# Fitting a minibinder to a Chitinophaga DUF3592 protein

The surface covered by the binder ran along an exposed β-strand of the target, around the loop at its end, and across neighboring strands and helices. The target was a DUF3592 domain-containing protein from Chitinophaga, possibly just one domain of it. The binder was a 71-residue minibinder with three helices followed by a strand.

Target sequence: MKRIIFSLIAAAVFTYFGWQLTDKGLSSPSDESLAKYEQLCKHSVKTIGFLDSTYTETMIKVIKGSSGTKMNKFTFTFMVDGETQTGSYTTSGMPKNPTVDVWYDPAHPDSYMTNDPCKQYEYSKGKKHPGWYAFVGVPMLLLGAGSLYGMLKRGLKELMSGGKK

Starting binder: SKEFYEFLADILKKYPPGSPQFIEAEAEVKYLIKKLGSDDPPYQGELQEMLDILLKEGVIEIKDLKTKPIN

Here is the predicted structure of the unmutated complex.
Amino acid sequence: MKRIIFSLIAAAVFTYFGWQLTDKGLSSPSDESLAKYEQLCKHSVKTIGFLDSTYTETMIKVIKGSSGTKMNKFTFTFMVDGETQTGSYTTSGMPKNPTVDVWYDPAHPDSYMTNDPCKQYEYSKGKKHPGWYAFVGVPMLLLGAGSLYGMLKRGLKELMSGGKK
Amino acid sequence: SKEFYEFLADILKKYPPGSPQFIEAEAEVKYLIKKLGSDDPPYQGELQEMLDILLKEGVIEIKDLKTKPIN
Repeated sequence: MKRIIFSLIAAAVFTYFGWQLTDKGLSSPSDESLAKYEQLCKHSVKTIGFLDSTYTETMIKVIKGSSGTKMNKFTFTFMVDGETQTGSYTTSGMPKNPTVDVWYDPAHPDSYMTNDPCKQYEYSKGKKHPGWYAFVGVPMLLLGAGSLYGMLKRGLKELMSGGKK
Repeated sequence: SKEFYEFLADILKKYPPGSPQFIEAEAEVKYLIKKLGSDDPPYQGELQEMLDILLKEGVIEIKDLKTKPIN
């Protein structure tokens, strides 16, 4: 029926746009993350980290979900005032060199990045979105997903009782 | 960001695995793992924050599979 198809399309549209608005509104960078990127952009020291000779394949899976995602975890060391510091990062790729660039805060060497903090700061700052995106997106998501669930539940009920009436 | 990852975790806890909300949240987590785990500079370094939050919330598991030499 055209009405059933229209209802499915409307519910899918609400779910899709609700998800997009929620994603943008809630995925806006935290003030803490921006402060870290800005601090490292302004105050970090760039050095060379030396990759360990081995890496670990990992599987990241949502509990009770479907198949997981394989990633590679690399570990490295770098020097801060004569003391060895260790770090790690996870990626889908493989390193092209036995080294990795490291930006660390000399006052807090446990605060480091393996990518340019200034580029990260500018990118993350540009991704900031108004909080009202989530305020609209969350209700749209709930209405869309709730409508899809309700239509499936009614369809199952009708199928299970279809010969009676 | 931290709030978005916590929102995804809340969805994965609240809804059953076959529900539309759970399926969408799982798909978003998989998408973000691939996106943030790419070698592109704007995405590097954020993946670990997401994984730490999702691990703390108890909605993902991370299993070490193999240790291999880097060629």

All structures and binding changes came from a prediction model's assessment of each variant, and none was measured. Each trial made one or more substitutions in the template, meaning the best design up to that point, and was compared with it. Residues belong to the binder unless marked as the target's.

## Helices 1 and 2

Trial 1, E26P, gave a predicted loss of affinity. From helix 2, E26 had rested against target V62, G65 and S66 and hydrogen-bonded to the backbone and side chain of that serine. Proline held no lasting contact, and the binder shifted, pulling L12 and P17 off the same stretch of the target. Proline cannot replace the carboxylate's hydrogen bonds and tends to distort helices, so either effect may have contributed.

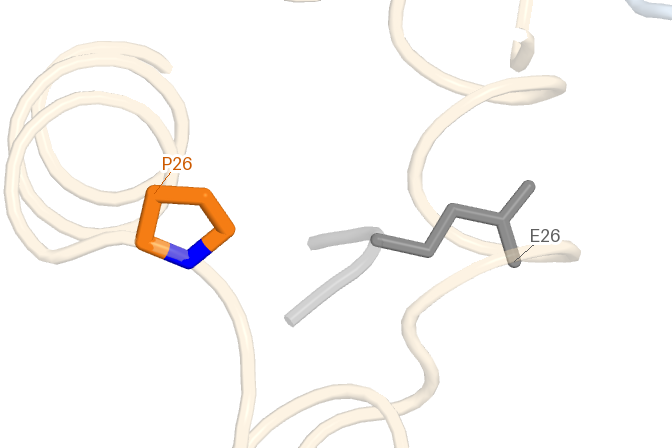
E26P with the old binder overlaid on the new pose, the old side chain gray and the new one orange; target residues are blue in close-ups, but none is near enough to appear here. These views use one predicted model apiece and draw its polar contacts as dashes; the description keeps to bonds found in a majority of the models.

In trial 2, F4M was predicted to bind more tightly. The phenylalanine in helix 1 had lain against target L26 alone. Methionine kept that contact and also reached target G131, A134 and F135. Its flexible, unbranched chain probably followed this nonpolar surface better than a rigid ring could. The variant became the template.

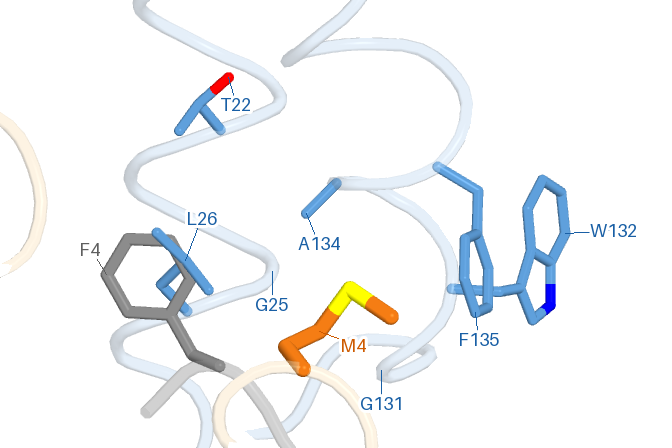
F4M among target G25, L26, G131, A134 and F135.

## The paired strands and the polar contacts

Trial 3 combined E26K, K35E, E46S and L65I, and ranked worse. K26 still met target V62 but lacked the hydrogen bonds to target S66. In helix 2, K35 had formed a salt bridge with target D23 and a hydrogen bond with target S27, and reversing its charge removed both. S46 in helix 3 gave up a hydrogen bond to target Y37, while I65 in the strand lost touch with target K70. The missing polar bonds were a plausible cause, though no single substitution could be blamed.

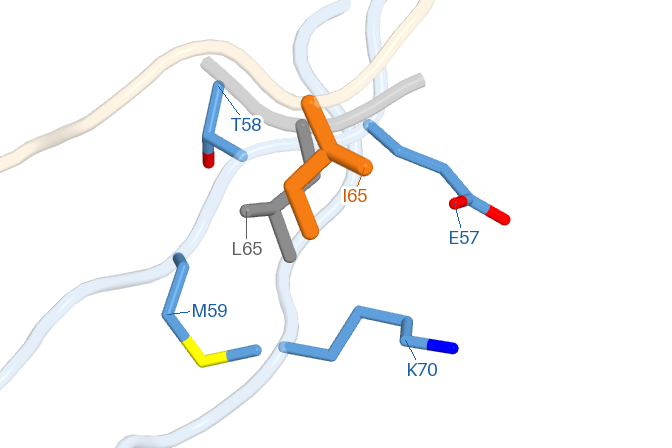
L65I beside target E57, T58, M59 and K70.

L65K, in trial 4, left predicted affinity about where it was, and the template kept leucine. L65 had paired with the backbone of target E57 while its side chain lay across target E57, T58, M59 and K70. Lysine preserved the pairing but leaned only on target M59. The main chain seemed to matter more here than broad side-chain packing.

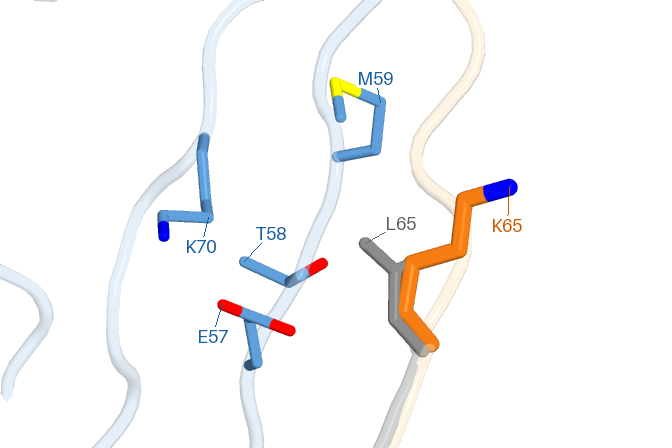
L65K opposite target E57, T58, M59 and K70.

Predicted affinity decreased with K35N in trial 5. Short and uncharged, asparagine only brushed target S27 and K127, forfeiting the salt bridge to target D23 and the hydrogen bond to target S27. Together with the earlier K35E, this suggested that the site suited a long, positively charged side chain.

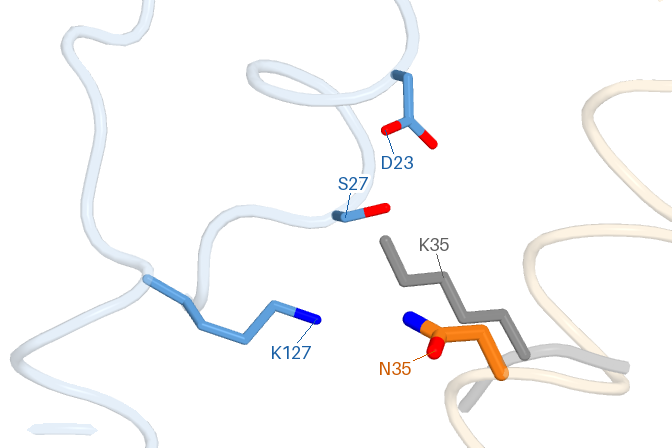
K35N near target D23, S27 and K127.

Trial 6 introduced S1K, P17D, D64E and L65E, and the result was a large predicted loss. At the N-terminus, S1 had made backbone hydrogen bonds with target L26 and S28, whereas lysine simply lay against target S30. D17 stayed beside target K64, and E64 added target T58 to its contact with target T56. E65 retained only its backbone pairing. Placing more negative charge near target E57 may have been costly, but the four effects could not be separated.

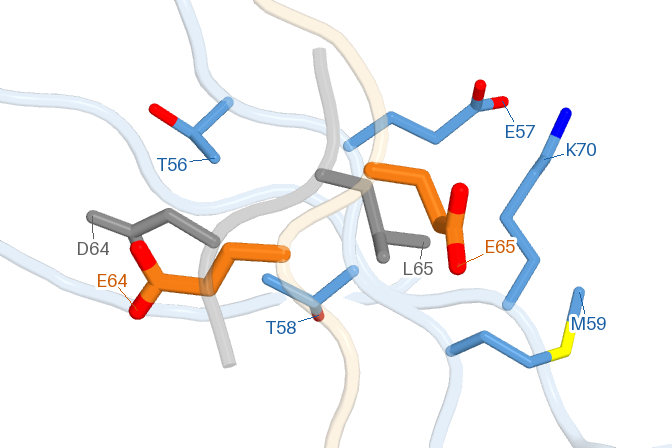
D64E and L65E along target T56, E57, T58, M59 and K70.

S1H, tested alone in trial 7, was expected to reduce affinity. Histidine settled against target G131 and, like lysine, lost the backbone bonds to target L26 and S28. A larger side chain apparently kept the N-terminus from tucking against this turn of the target.

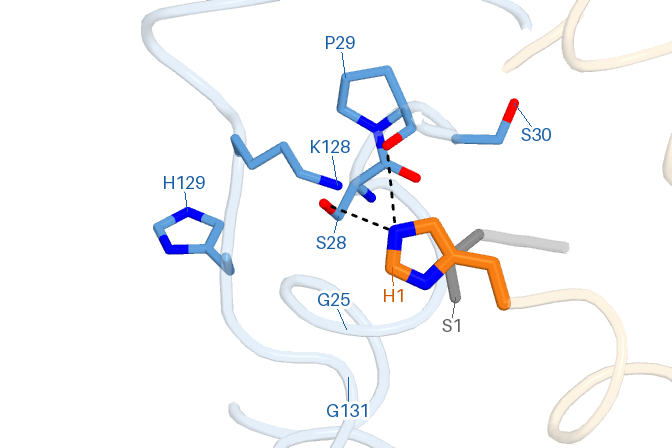
S1H with target G25, S28, S30 and G131.

## Helix 3 and the target's helices

Trial 8 made G45D, for a predicted gain. The glycine in helix 3 had hardly reached target Y37. Aspartate lay against target K36 and Y37 and formed a salt bridge with the lysine. Giving that positive charge a partner was the likely benefit, even though the hydrogen bond from E49 to target S33 disappeared. D45 joined M4 in the template.

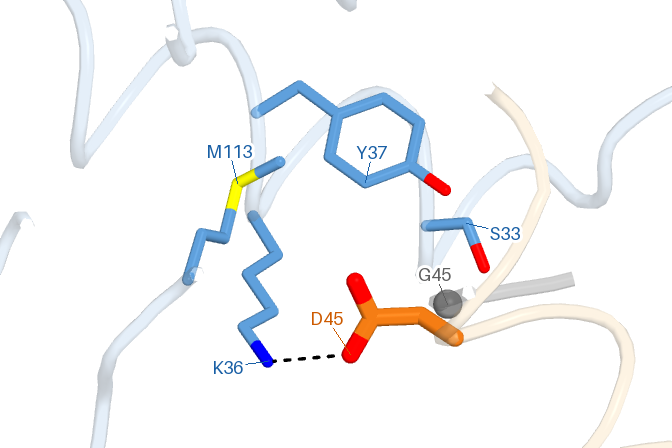
G45D facing target S33, K36 and Y37.

E24Y ranked worse in trial 9. The helix 2 glutamate had stretched across target L141 and L142, but tyrosine touched only the first. M4 also lost target G131 and F135, and E28 came close to the like-charged target D23. Although leucines might seem good partners for a ring, this one may have been too bulky to fit without disturbing its neighbors.

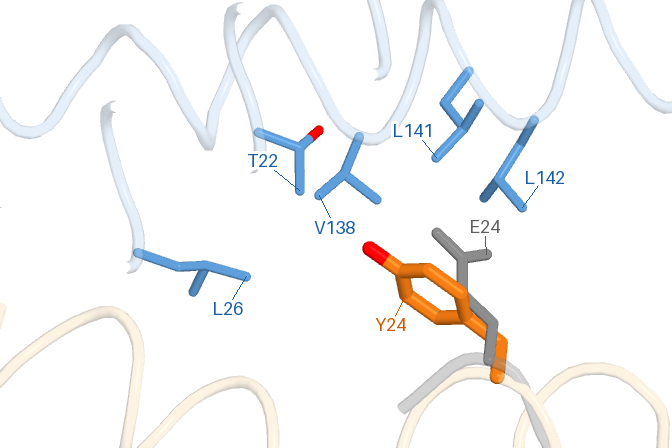
E24Y next to target V138, L141 and L142.

With M4L, trial 10 was predicted to bind more weakly. Leucine held target L26 and A134 but missed target G131 and F135, and S1 lost its backbone bond to target S28. Since methionine had now outranked both phenylalanine and leucine, reach and flexibility appeared to count for more than hydrophobicity alone.

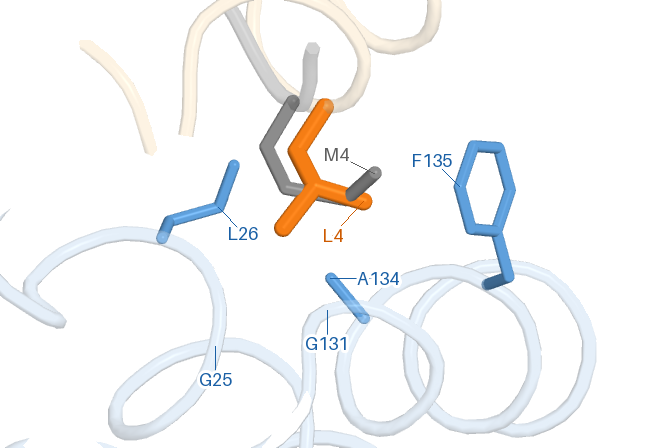
M4L amid target L26, G131, A134 and F135.

Trial 11, P42L, made no appreciable difference to the ranking and was not adopted. Near the start of helix 3, leucine kept proline's backbone hydrogen bond to target Q120 and added packing against target Q120 and Y123. M4 meanwhile slipped off target G131 and A134. An extra local contact did not necessarily improve the interface as a whole.

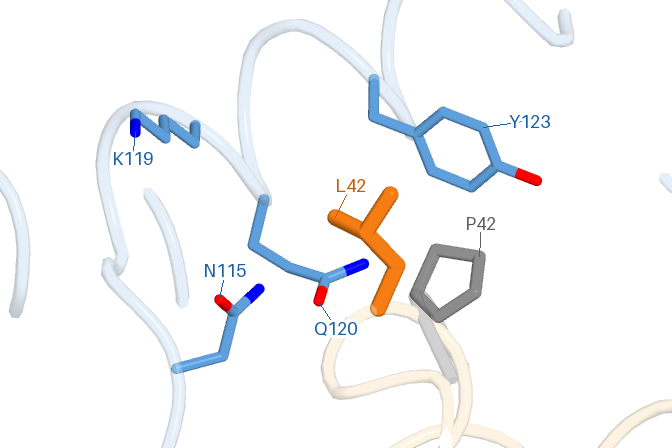
P42L alongside target Q120 and Y123.

S1T, Q21F, L32V and Y43R together, in trial 12, ranked level with the template, which stayed in place. Threonine, small like serine, kept the backbone bond to target S28 and added one to target G25. In helix 2, F21 made fuller contact with target L142, and V32 remained against target L26. R43 in helix 3 preserved the packing against target Y123 and K127 and hydrogen-bonded to the backbone of target S27. Losses elsewhere, including the backbone pairing of G37 with target S92, may have offset these additions.

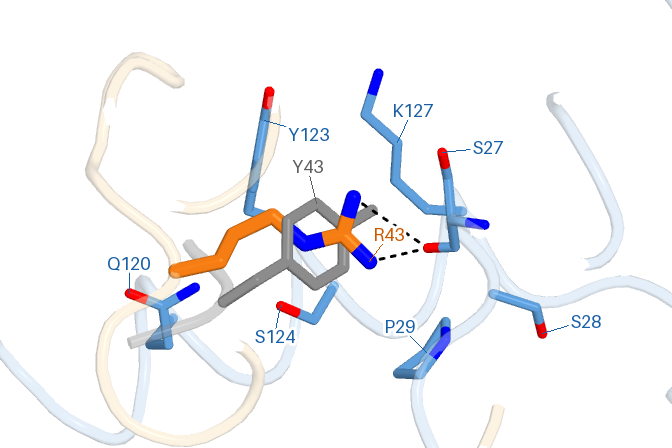
Y43R near target S27, Y123 and K127.

## Helix 2 and the turn into helix 3

Trial 13 brought together L32Y, S38K, P42L and E61D, and predicted affinity increased. Tyrosine kept leucine's contact with target L26, and it added hydrogen bonds to the backbones of target L26 and S27 and to the serine's side chain. In the loop after helix 2, K38 made a backbone hydrogen bond to target T91, which serine had only grazed. L42 again met target Y123. The shorter D61 lost target I63 but still paired with the backbone of target K61.

The new hydrogen bonds offered a reasonable explanation, but only P42L had been tested alone, and it had been neutral. All four substitutions were carried into the template.

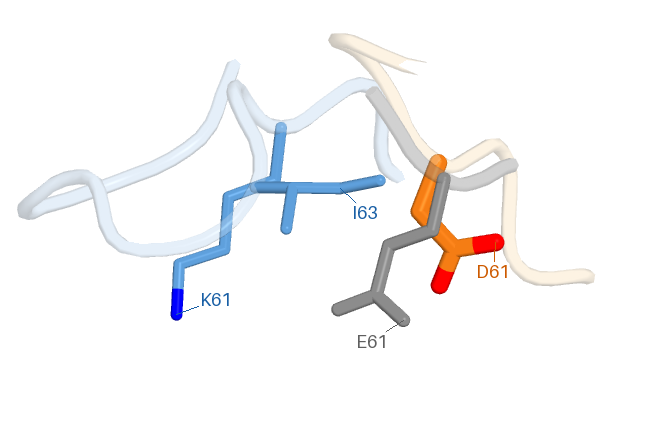
E61D across from target K61 and I63.

Trial 14 tested K2R, L8F, L42R and Q44E, which ranked worse. In helix 1, R2 formed a salt bridge with target E32, and F8 pressed more fully against target L26 and V138. R42 kept its contacts with target Q120 and Y123, as E44 in helix 3 did with target Y89 and T114. The substituted residues' contacts did not explain the outcome, although elsewhere M4 lost target T22 and G25.

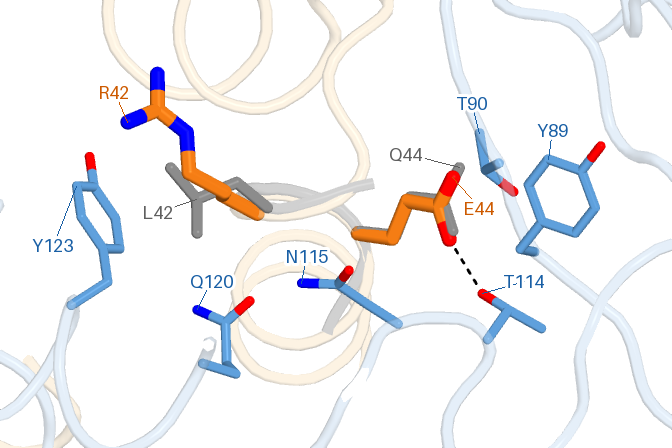
L42R and Q44E with target Y89, T114, Q120 and Y123.

A predicted loss followed P41V in trial 15. Both residues touched target N115, so the local contact gave no explanation. Proline often suits the first turn of a helix, and it may have held the start of helix 3 in shape better than the β-branched valine.

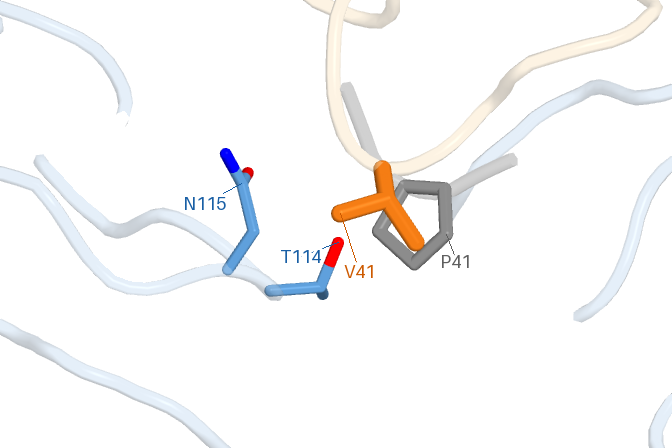
P41V beside target T114 and N115.

In trial 16, E24I, E28I, Y32L and D61E left predicted binding essentially unchanged and were not kept. I24 covered target L141 and L142, as glutamate had, but lost a hydrogen bond to the latter's backbone. I28, also in helix 2, sat only loosely near target T22 and L141, where E28 had rested. Restoring L32 removed tyrosine's hydrogen bonds, while restoring E61 recovered target I63. Those bonds were therefore not indispensable, at least in this combination, which argued against crediting Y32 alone for the earlier gain.

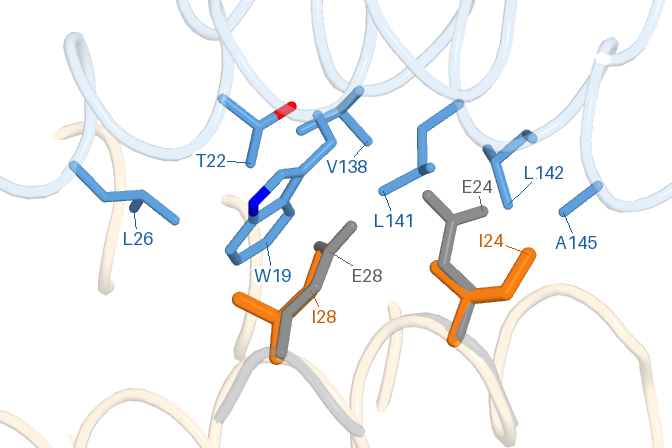
E24I and E28I facing target W19, T22, L26, L141 and L142.

## Nonpolar contacts from the helices and strand

Trial 17 applied K2R, F7D, K30A and L51T, with no clear change in predicted affinity, so the template was retained. R2 again formed a salt bridge with target E32, but the other three gave up contacts. F7 in helix 1 had covered target F135 and V138, whereas aspartate scarcely reached target A134. A30 in helix 2 lost lysine's hydrogen bonds to target S66 and S67, and T51 in helix 3 drew back from target I60. Either these contacts contributed little or the additions compensated, including a new bond from E26 to the backbone of target S67.

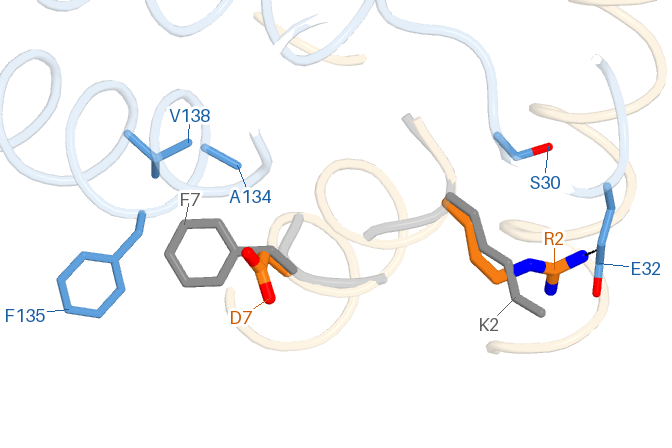
F7D and K2R with target S30, E32, A134, F135 and V138.

L12W, in trial 18, was expected to reduce affinity. Leucine had reached from helix 1 to target V62, but tryptophan found no stable partner on the target. The large ring probably could not occupy the space that leucine had filled beside the valine.

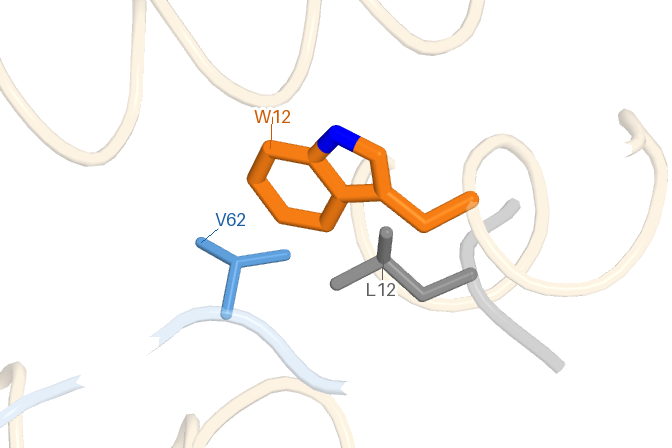
L12W near target V62.

Trial 19 tried L65I by itself and ranked about the same, leaving the template as it was. Isoleucine reproduced both the backbone pairing with target E57 and the packing against target E57, T58, M59 and K70. This made it an unlikely cause of the predicted loss in trial 3.

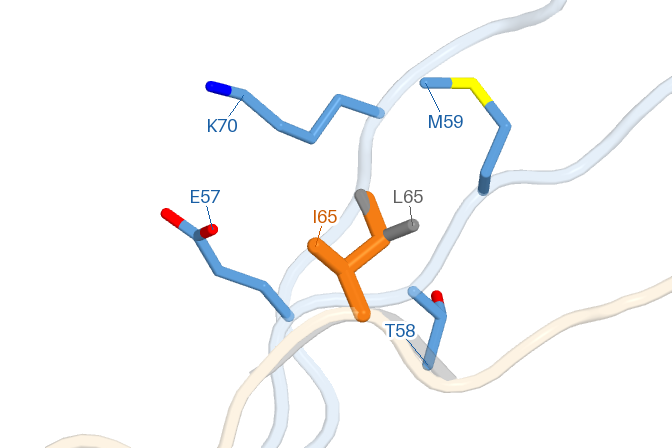
L65I against target E57, T58, M59 and K70.

## The whole interface

The best design was the template from trial 13, carrying F4M, L32Y, S38K, P42L, G45D and E61D. It ranked far better than the starting binder, and its interface was predicted with confidence.

Final binder: SKEMYEFLADILKKYPPGSPQFIEAEAEVKYYIKKLGKDDPLYQDELQEMLDILLKEGVIDIKDLKTKPIN

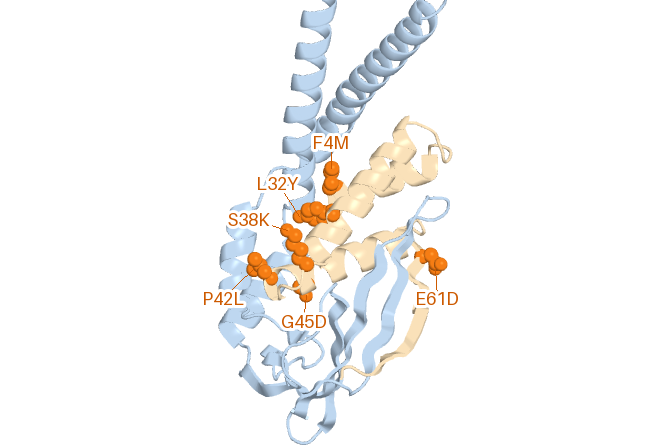
The final complex, with the target pale blue, the binder pale orange and the side chains that differ from the start shown as orange spheres.

The modelled interface rested on backbone pairing between binder residues 59 to 70 and target residues 53 to 63, with the helices covering the surfaces alongside. Within the strand, position 65 accepted leucine, isoleucine or lysine, while glutamate appeared there only in the combination that ranked far worse.

On the nonpolar surfaces, the predictions favored side chains of matching shape: flexible methionine at position 4 against target L26 and A134, and leucine at 12 against target V62. At polar sites they favored aspartate at 45 for target K36, lysine at 35 for target D23, and glutamate at 26 for target S66. They also favored a small residue at position 1, near target S28, and proline at 41. Y32 and K38 added hydrogen bonds, but were supported only as part of a group.

The predictions disfavored proline at 26, large aromatic rings at 12 and 24, phenylalanine or leucine at 4, a bulky first residue, and removal of the positive charge at 35.